Target, a DUF982 domain-containing protein from Afipia (possibly just one domain of it): MPWNSRFIKPIVPAKGRPIATLKDALDYISALPPSEQSAITQEIADAVEMAARGSGPLRPTEACMVRLVHGPIAIADEAPAEQPVTVRRGRPS

Starting nanobody (VHH): QVQLQESGGGLVQAGGSLRLSCAASGRISSLTAMGWFRKAPGKEREFVAAIFRLIGITYYADSVKGRFAFSRDNAKNTVYLQMNSLKPEDTAVYYCVAREKPKSLRFRPDSINYWGQGTQVTVSS

Modelled complex:
């Protein structure tokens, strides 16, 4: 899947150009200030690159980009994940 | 250091199913991804499936999409590969793999920090 692969619809950030392609997505992430860079932004950048090289899914990657731009990023719901701060909550309350 | 222990390989007829497990131990907090590679005789190691730890996106090689399902149990630090509709070309040694913060954005053998010992999967006709 090449870098010019397009999202279903462009993601429009509050500032900057619309994010219409996987290349635009990586450019957006790469331009984030250091205070906004995190392990999550690194994983999203990896997902963008994998999709662009034909190894990863486009639509889940697009969904992560939507959450990144329009915030906040939540921990994914496809598999159980640790909370970033605490991990030992036994029951819903 | 991280240790990876696979289980669940074996012999199965074509069309059958197997479930691979891989338990991770040691300093696992540094990992960003876990997954599976495989090596068939006469072929290079090939990517099968992976999951990114925080965003939870799963990836599959085209040859296994729709047949293999990746899952995990974070409480046990264990990942699973459910392999359905197995074909003779799925015959290989399957390796559990894990990756720390990568300098490379691709799942290639040279980007993998930890490899399990491998478990043989054999699919007969």
């Amino acid at each position: 899947m090449p870098w010019n692969s397009r999202f279903i619809k462009p993601i429009v950030p509050a500032k900057g150009r619309p994010i219409a392609t996987l290349k635009d997505a990586l450019d957006y992430i790469s331009a984030l200030p250091p205070s906004e860079q995190s392990a999550i932004t690194q994983e999203i950048a990896d997902a963008v690159e994998m999709a662009a090289r034909g190894s990863g899914p486009l639509r889940p990657t697009e969904a992560c980009m939507v959450r990144l731009v329009h915030g906040p990023i939540a921990i994914a719901d496809e598999a159980p994940a640790e909370q970033p701060v605490t991990v030992r909550r036994g029951r819903p309350s | 250091q991280v240790q990876l222990q696979e289980s669940g390989g074996g012999l199965v007829q074509a069309g059958g199913s197997l479930r691979l497990s891989c338990a991770a131990s040691g300093r696992i907090s540094s990992l960003t991804a876990m997954g599976w590679f495989r090596k068939a005789p006469g072929k290079e190691r090939e990517f099968v499936a992976a999951i990114f730890r925080l965003i939870g996106i799963t990836y599959y090689a085209d040859s296994v999409k729709g047949r293999f399902a990746f899952s995990r149990d974070n409480a046990k630090n264990t990942v699973y590969l459910q392999m359905n509709s197995l074909k003779p070309e799925d015959t290989a040694v399957y390796y559990c793999v894990a990756r720390e913060k990568p300098k490379s954005l691709r799942f290639r053998p040279d980007s993998i920090n930890y490899w399990g010992q491998g478990t043989q999967v054999t699919v007969s006709s």

The site is mostly helical. On the target, the acidic E43, D46 and E49 lie among the nonpolar A39, I40, I44, A47 and M50. Beyond them come the basic R53, a loop through S55, G56 and P57, and a helix carrying P60, T61 and C64.

The nanobody starts out engaging this surface through CDR2 (F52, L54, I55, I57, Y59) and CDR3 (L105, R106), while its framework R72 rests against target A79. Numbering is sequential along each chain rather than by an antibody scheme. Every replacement is in the binder, and each variant is compared with the parent, meaning the best design so far. Nothing here is measured in a lab: both the structures and the effects are computed predictions.

## Variant 1: F52->W and R106->M

F52 in CDR2 lies against target D46 and A47, while R106 in CDR3 presses against target R53, bringing two positive charges together. The pair of replacements is predicted to impair binding, and the parent stays. The variant has no reliably modelled pose, so there are no new contacts to read, and neither replacement can be blamed alone.

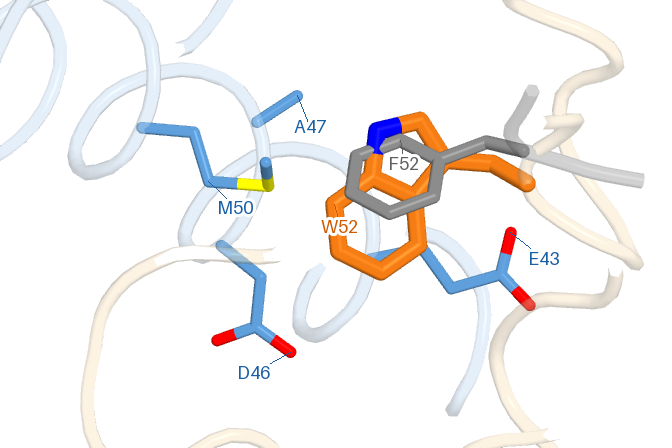
F52->W beside target E43, D46, A47 and M50, with the old side chain in gray, the new one in orange and target residues in blue. In every panel, a dashed line is a polar contact in that particular model; the text counts only contacts that most of the models share.

## Variant 2: S111->G

S111 in CDR3 makes no lasting contact with the target. Predicted binding is about the same, so serine is kept. Glycine makes no steady contact either, which suggests that this side chain contributes little to the interface.

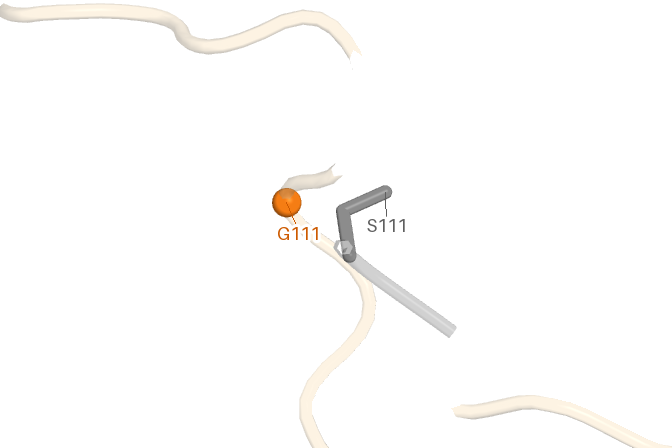
S111->G, with no target residue near enough to draw.

## Variant 3: I55->Y and L105->H

I55 in CDR2 nestles against target E43, I44 and C64, and its backbone hydrogen-bonds to E43. L105 in CDR3 touches target D46 and E49. This variant is predicted to bind worse and is dropped. Its pose is too uncertain to interpret. Larger, more polar rings may fit poorly where aliphatic side chains sat, but the two effects cannot be separated.

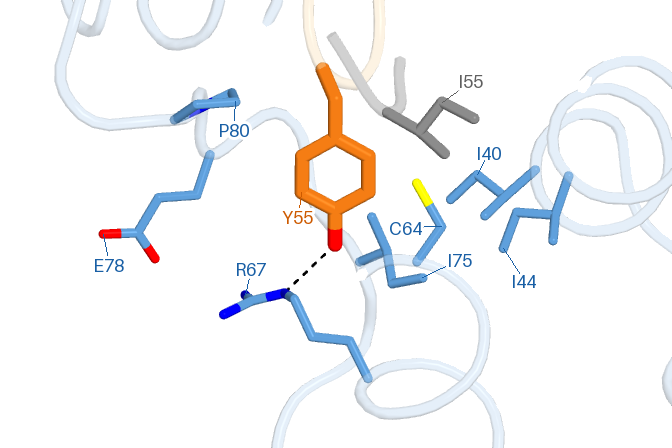
I55->Y among target residues including I40, I44 and C64.

## Variant 4: F52->R

Here the phenyl ring lying on target D46 and A47 gives way to a flexible, positive side chain. The result is a predicted gain, and this variant becomes the parent. The pose shifts, and R52 both touches D46 and forms a salt bridge with it. A cation probably suits this acidic stretch better than a ring that offers the carboxylate no charged partner.

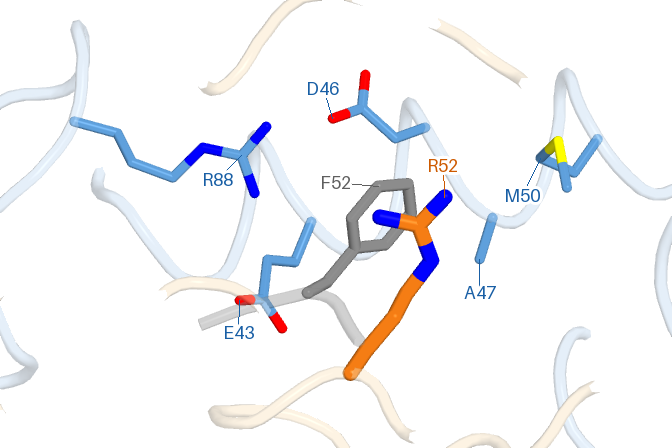
F52->R with target E43, D46, A47, M50 and R88.

## Variant 5: Y59->L

Y59 in CDR2 covers target M50, G56 and P57, where the helix runs into the loop. Leucine is predicted to destabilize the complex severely, so tyrosine stays. No trustworthy pose emerges. Aromatic rings often sit well against proline and the exposed backbone of glycine, and a shorter, branched side chain may be unable to do the same.

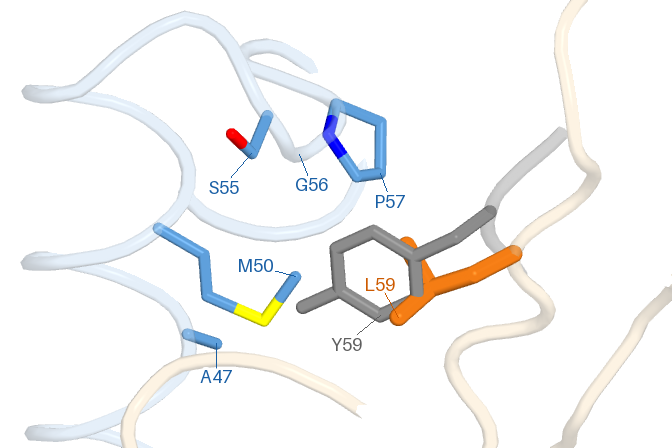
Y59->L near target A47, M50, S55, G56 and P57.

## Variant 6: R52->I

The parent's R52 contacts target D46 and pairs with its charge. Replacing it brings a predicted loss, and arginine is retained. In a shifted pose, I52 leans on target E43 and the salt bridge is gone. This supports the inference that charge is what makes arginine useful here.

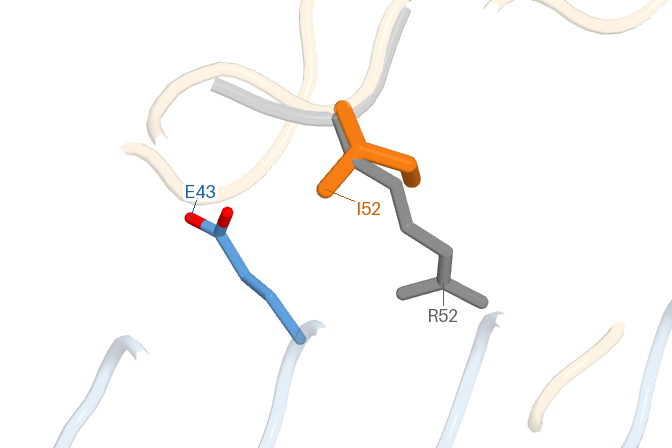
R52->I beside target E43, with the old binder laid onto the new pose.

## Variant 7: R53->Q

The binder's own R53, in CDR2, only grazes target E43 and D77. Glutamine is predicted to improve binding and is carried forward. Q53 has no steady target contact, but the pose shifts: binder R52 gains a salt bridge with E43, while binder L54 loses its backbone hydrogen bond to that residue. The benefit may therefore be indirect, arising from how the loop settles.

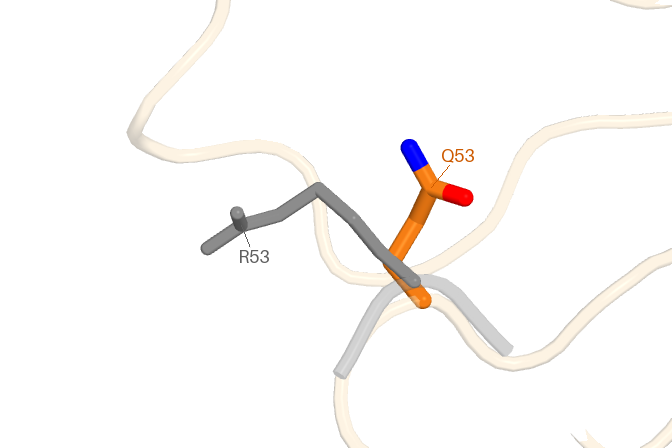
R53->Q, with the old binder overlaid on the new pose and no target residue close enough to show.

## Variant 8: L54->Y

L54 in CDR2 fits against target A39, I40 and E43. With tyrosine, the nanobody is predicted to bind far worse, and the parent stands. The pose moves, and of those partners Y54 keeps only E43. The nonpolar patch at A39 and I40 seems to suit a compact leucine better than a long ring with a polar tip.

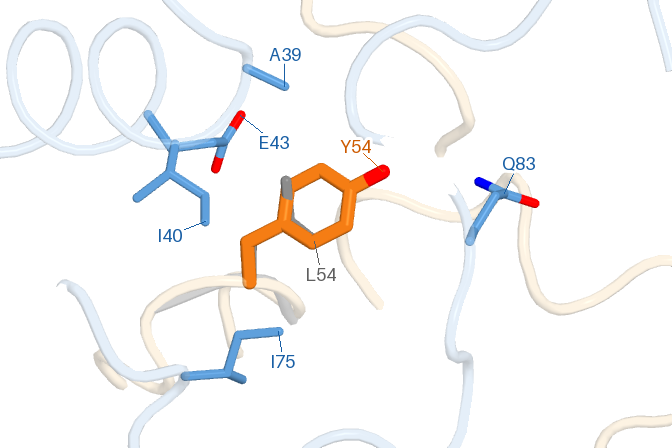
L54->Y near target A39, I40, E43, I75 and Q83, with the old binder laid onto the new pose.

## Variant 9: Q53->L

Binder Q53 has no stable partner on the target. Leucine in its place is predicted to stabilize the complex, giving a new parent. L53 merely brushes target A76, so direct contacts do not explain the gain.

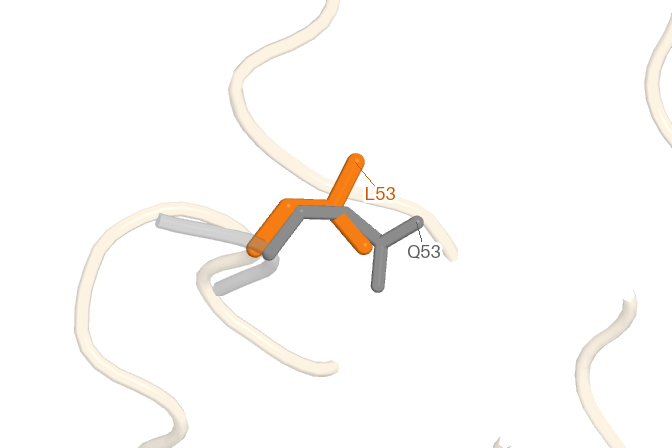
Q53->L, with no target residue within drawing range.

## Variant 10: Y59->L

This replacement returns in a parent that now carries L53, with Y59 still lying across target M50, G56 and P57. Again there is a large predicted loss, and it is discarded. This time a shifted pose can be read, in which L59 reaches M50 and P57 but not G56. Hydrophobicity alone appears insufficient, and the breadth of the ring probably matters.

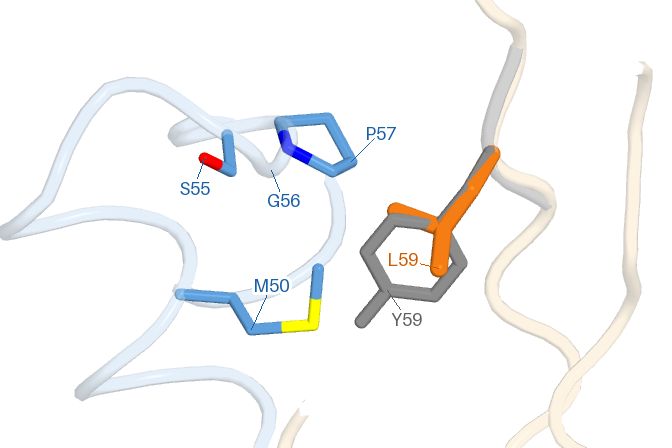
Y59->L with target M50, S55, G56 and P57, the old binder superposed on the new pose.

## Variant 11: T58->I and P102->V

T58 in CDR2 skims target P57, and P102 in CDR3 has only glancing contact with target E43 and D46. Together the replacements are predicted to improve binding, and both pass into the parent. The pose shifts, with I58 still just skimming P57 and V102 making no steady contact. The contacts offer no explanation. A change in loop shape is plausible, but neither replacement can take the credit alone.

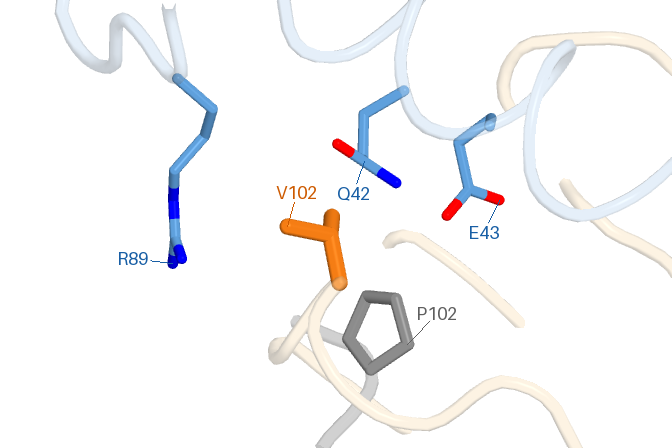
P102->V near target Q42, E43 and R89, with the old binder laid onto the new pose.

## Variant 12: E100->R

This reverses the charge of a CDR3 residue that has no regular target contact. Predicted binding is essentially unchanged, and E100 stays. R100 finds no steady partner either, and the shifted pose brings binder R106 near the like charge of target R53. Adding positive charge without an acidic partner does not appear to help.

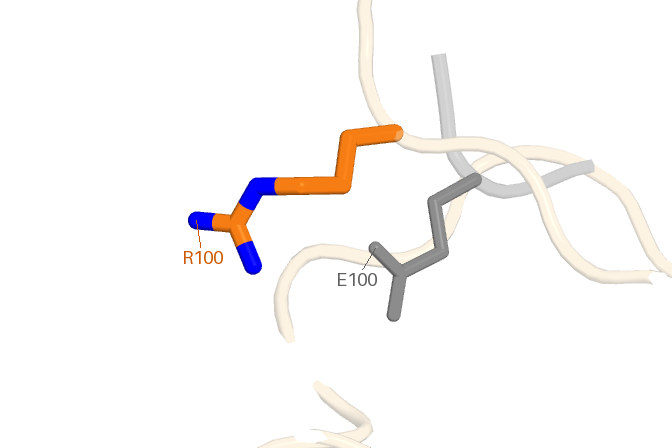
E100->R, with no target residue close enough to appear.

## Variant 13: R108->S

R108, also in CDR3, has no persistent contact with the target. The replacement is predicted to be neutral and is not adopted. S108 likewise stays out of the interface, which probably accounts for the tolerance, although the pose shifts and again places binder R106 close to target R53.

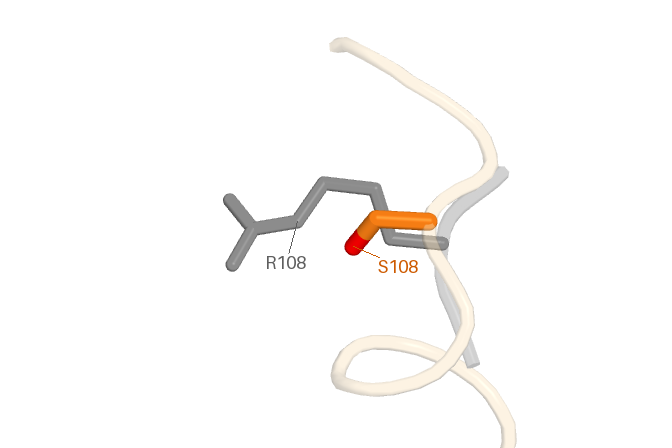
R108->S, with no target residue near enough to show.

## Variant 14: T32->N

T32 in CDR1 lightly touches target E43. Asparagine is predicted to destabilize the complex, so threonine remains. N32 makes the same faint contact, yet the nanobody adopts a different pose. The local contacts do not account for the loss, though T32 may help support the binding loops.

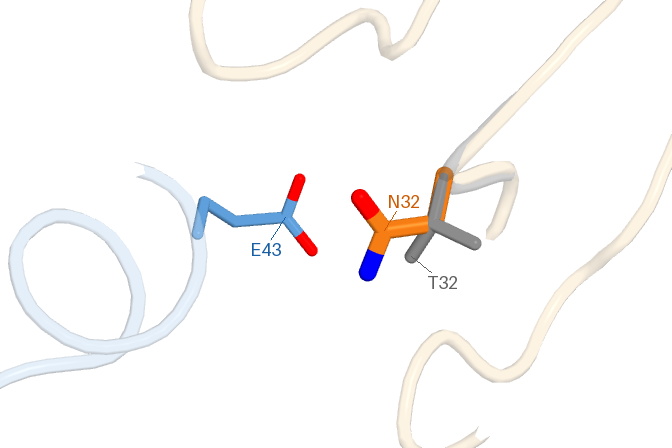
T32->N beside target E43, with the old binder overlaid on the new pose.

## Variant 15: T32->N and S104->T

The same replacement at T32, on the fringe of target E43, is combined with one at S104, a CDR3 residue without steady contacts. The variant is predicted to bind worse, and neither is kept. In a shifted pose, N32 still grazes E43 and T104 finds no partner. Since T32->N is unfavorable alone, it is the likelier cause.

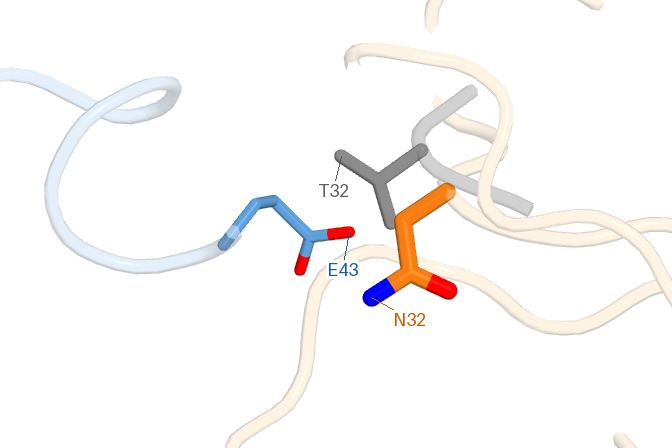
T32->N next to target E43.

## Variant 16: Y59->Q

A flexible amide replaces the ring spanning target M50, G56 and P57. It is predicted to impair binding sharply, leaving the parent in place. Q59 only brushes target M50 and S55, and the altered pose puts binder R106 near target R53. Neither a polar nor an aliphatic substitute stands in for tyrosine, which points to its flat aromatic surface as the useful feature.

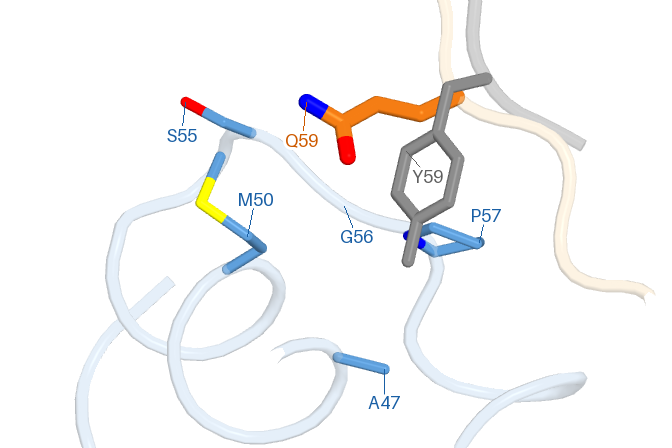
Y59->Q with target A47, M50, S55, G56 and P57.

## Variant 17: V102->G and L105->F

In CDR3, V102 has no steady contact, whereas L105 now lies along target D46, E49, M50 and R53. The prediction shows no clear gain or loss, so the parent is kept. As the pose shifts, F105 trades that packing for a backbone hydrogen bond to D46. Binder T32 settles against target E43, and binder R52 picks up target A47 and a salt bridge to D46 that the parent no longer has. These gains may offset the lost packing.

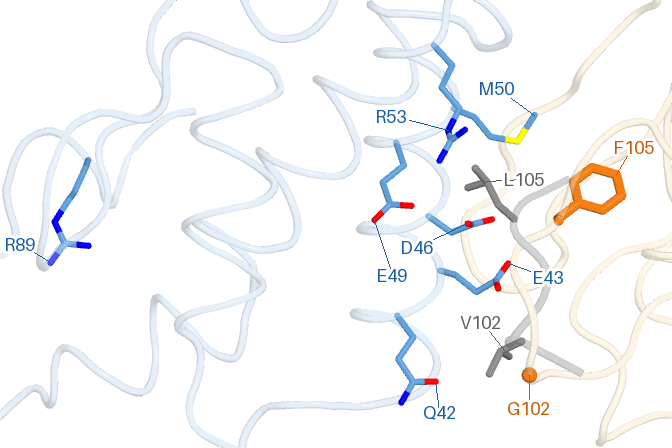
L105->F and V102->G among target residues including E43, D46, E49, M50 and R53.

## Variant 18: P109->A

P109 in CDR3 does not consistently reach the target. With alanine the complex is predicted to be about as stable, and proline stays. The pose shifts but A109 gains no steady contact, suggesting that the interface does not depend on proline's rigidity here.

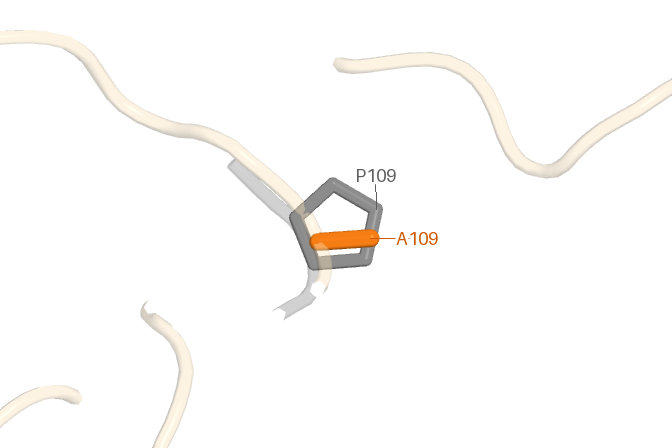
P109->A, with no target residue close enough to draw.

## Variant 19: L54->D and R106->K

L54 sits against target A39, I40, E43 and Q83, and in this parent R106 hydrogen-bonds to target S55. The predicted loss is large, and both replacements are dropped. In the shifted pose D54 keeps only I40, K106 lies on target M50 near the positive R53, and binder I55 loses target C64. A carboxylate on a nonpolar patch beside E43 is a likely problem, consistent with the sensitivity seen in L54->Y, but the lysine may contribute too.

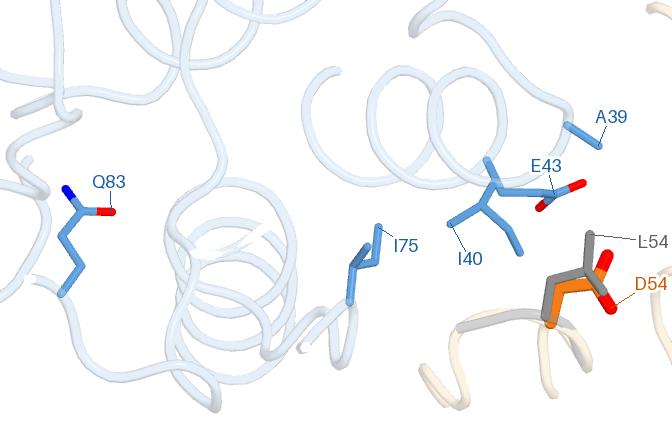
L54->D near target A39, I40, E43, I75 and Q83.

## The best design and what this target wants

The best design is variant 11: QVQLQESGGGLVQAGGSLRLSCAASGRISSLTAMGWFRKAPGKEREFVAAIRLLIGIIYYADSVKGRFAFSRDNAKNTVYLQMNSLKPEDTAVYYCVAREKVKSLRFRPDSINYWGQGTQVTVSS

It carries F52->R, R53->L (by way of glutamine), T58->I and P102->V. It is predicted to bind far better than the starting nanobody, and its interface is modelled with confidence.

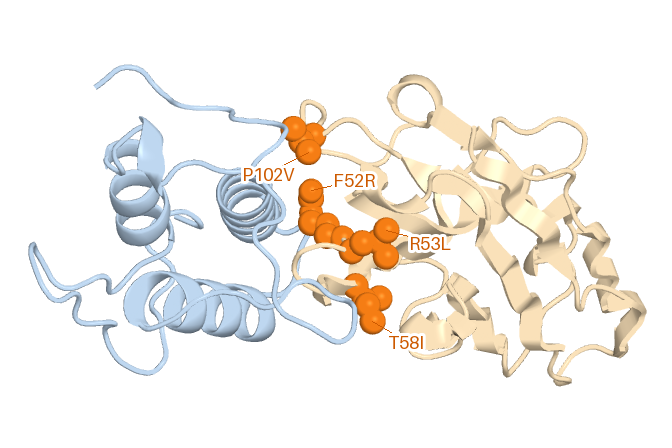
The whole final complex, with the target in pale blue, the binder in pale orange and the side chains that differ from the start as orange spheres.

The predictions favor a largely nonpolar CDR2 with one well-placed positive charge. That charge is binder R52, which pairs with target E43 in the final design and with D46 in some other poses. Position 54 does best with leucine against target A39, I40, E43 and Q83, and position 59 with the tyrosine ring across target M50, G56 and P57. Between them, binder I55 covers target E43, I44 and C64, and binder I57 covers target P57, P60, T61 and C64. Aliphatic side chains look suitable at both, although I55 is never replaced alone and I57 is never replaced at all.

In CDR3, L105 lies along target D46, E49, M50 and R53, and R106 hydrogen-bonds to target S55. Both are changed only alongside other residues, so their requirements are less certain. Residues with little contact matter too: the predictions prefer leucine at binder position 53, threonine over asparagine at 32, and I58 with V102 as a pair, for reasons the contacts leave open.

The predictions argue against trading the ring at 59 for leucine or glutamine, putting tyrosine or probably an acid at 54, and giving up the charge at 52. The replacements tried at the noncontacting CDR3 positions 100, 108, 109 and 111 make little difference to predicted binding.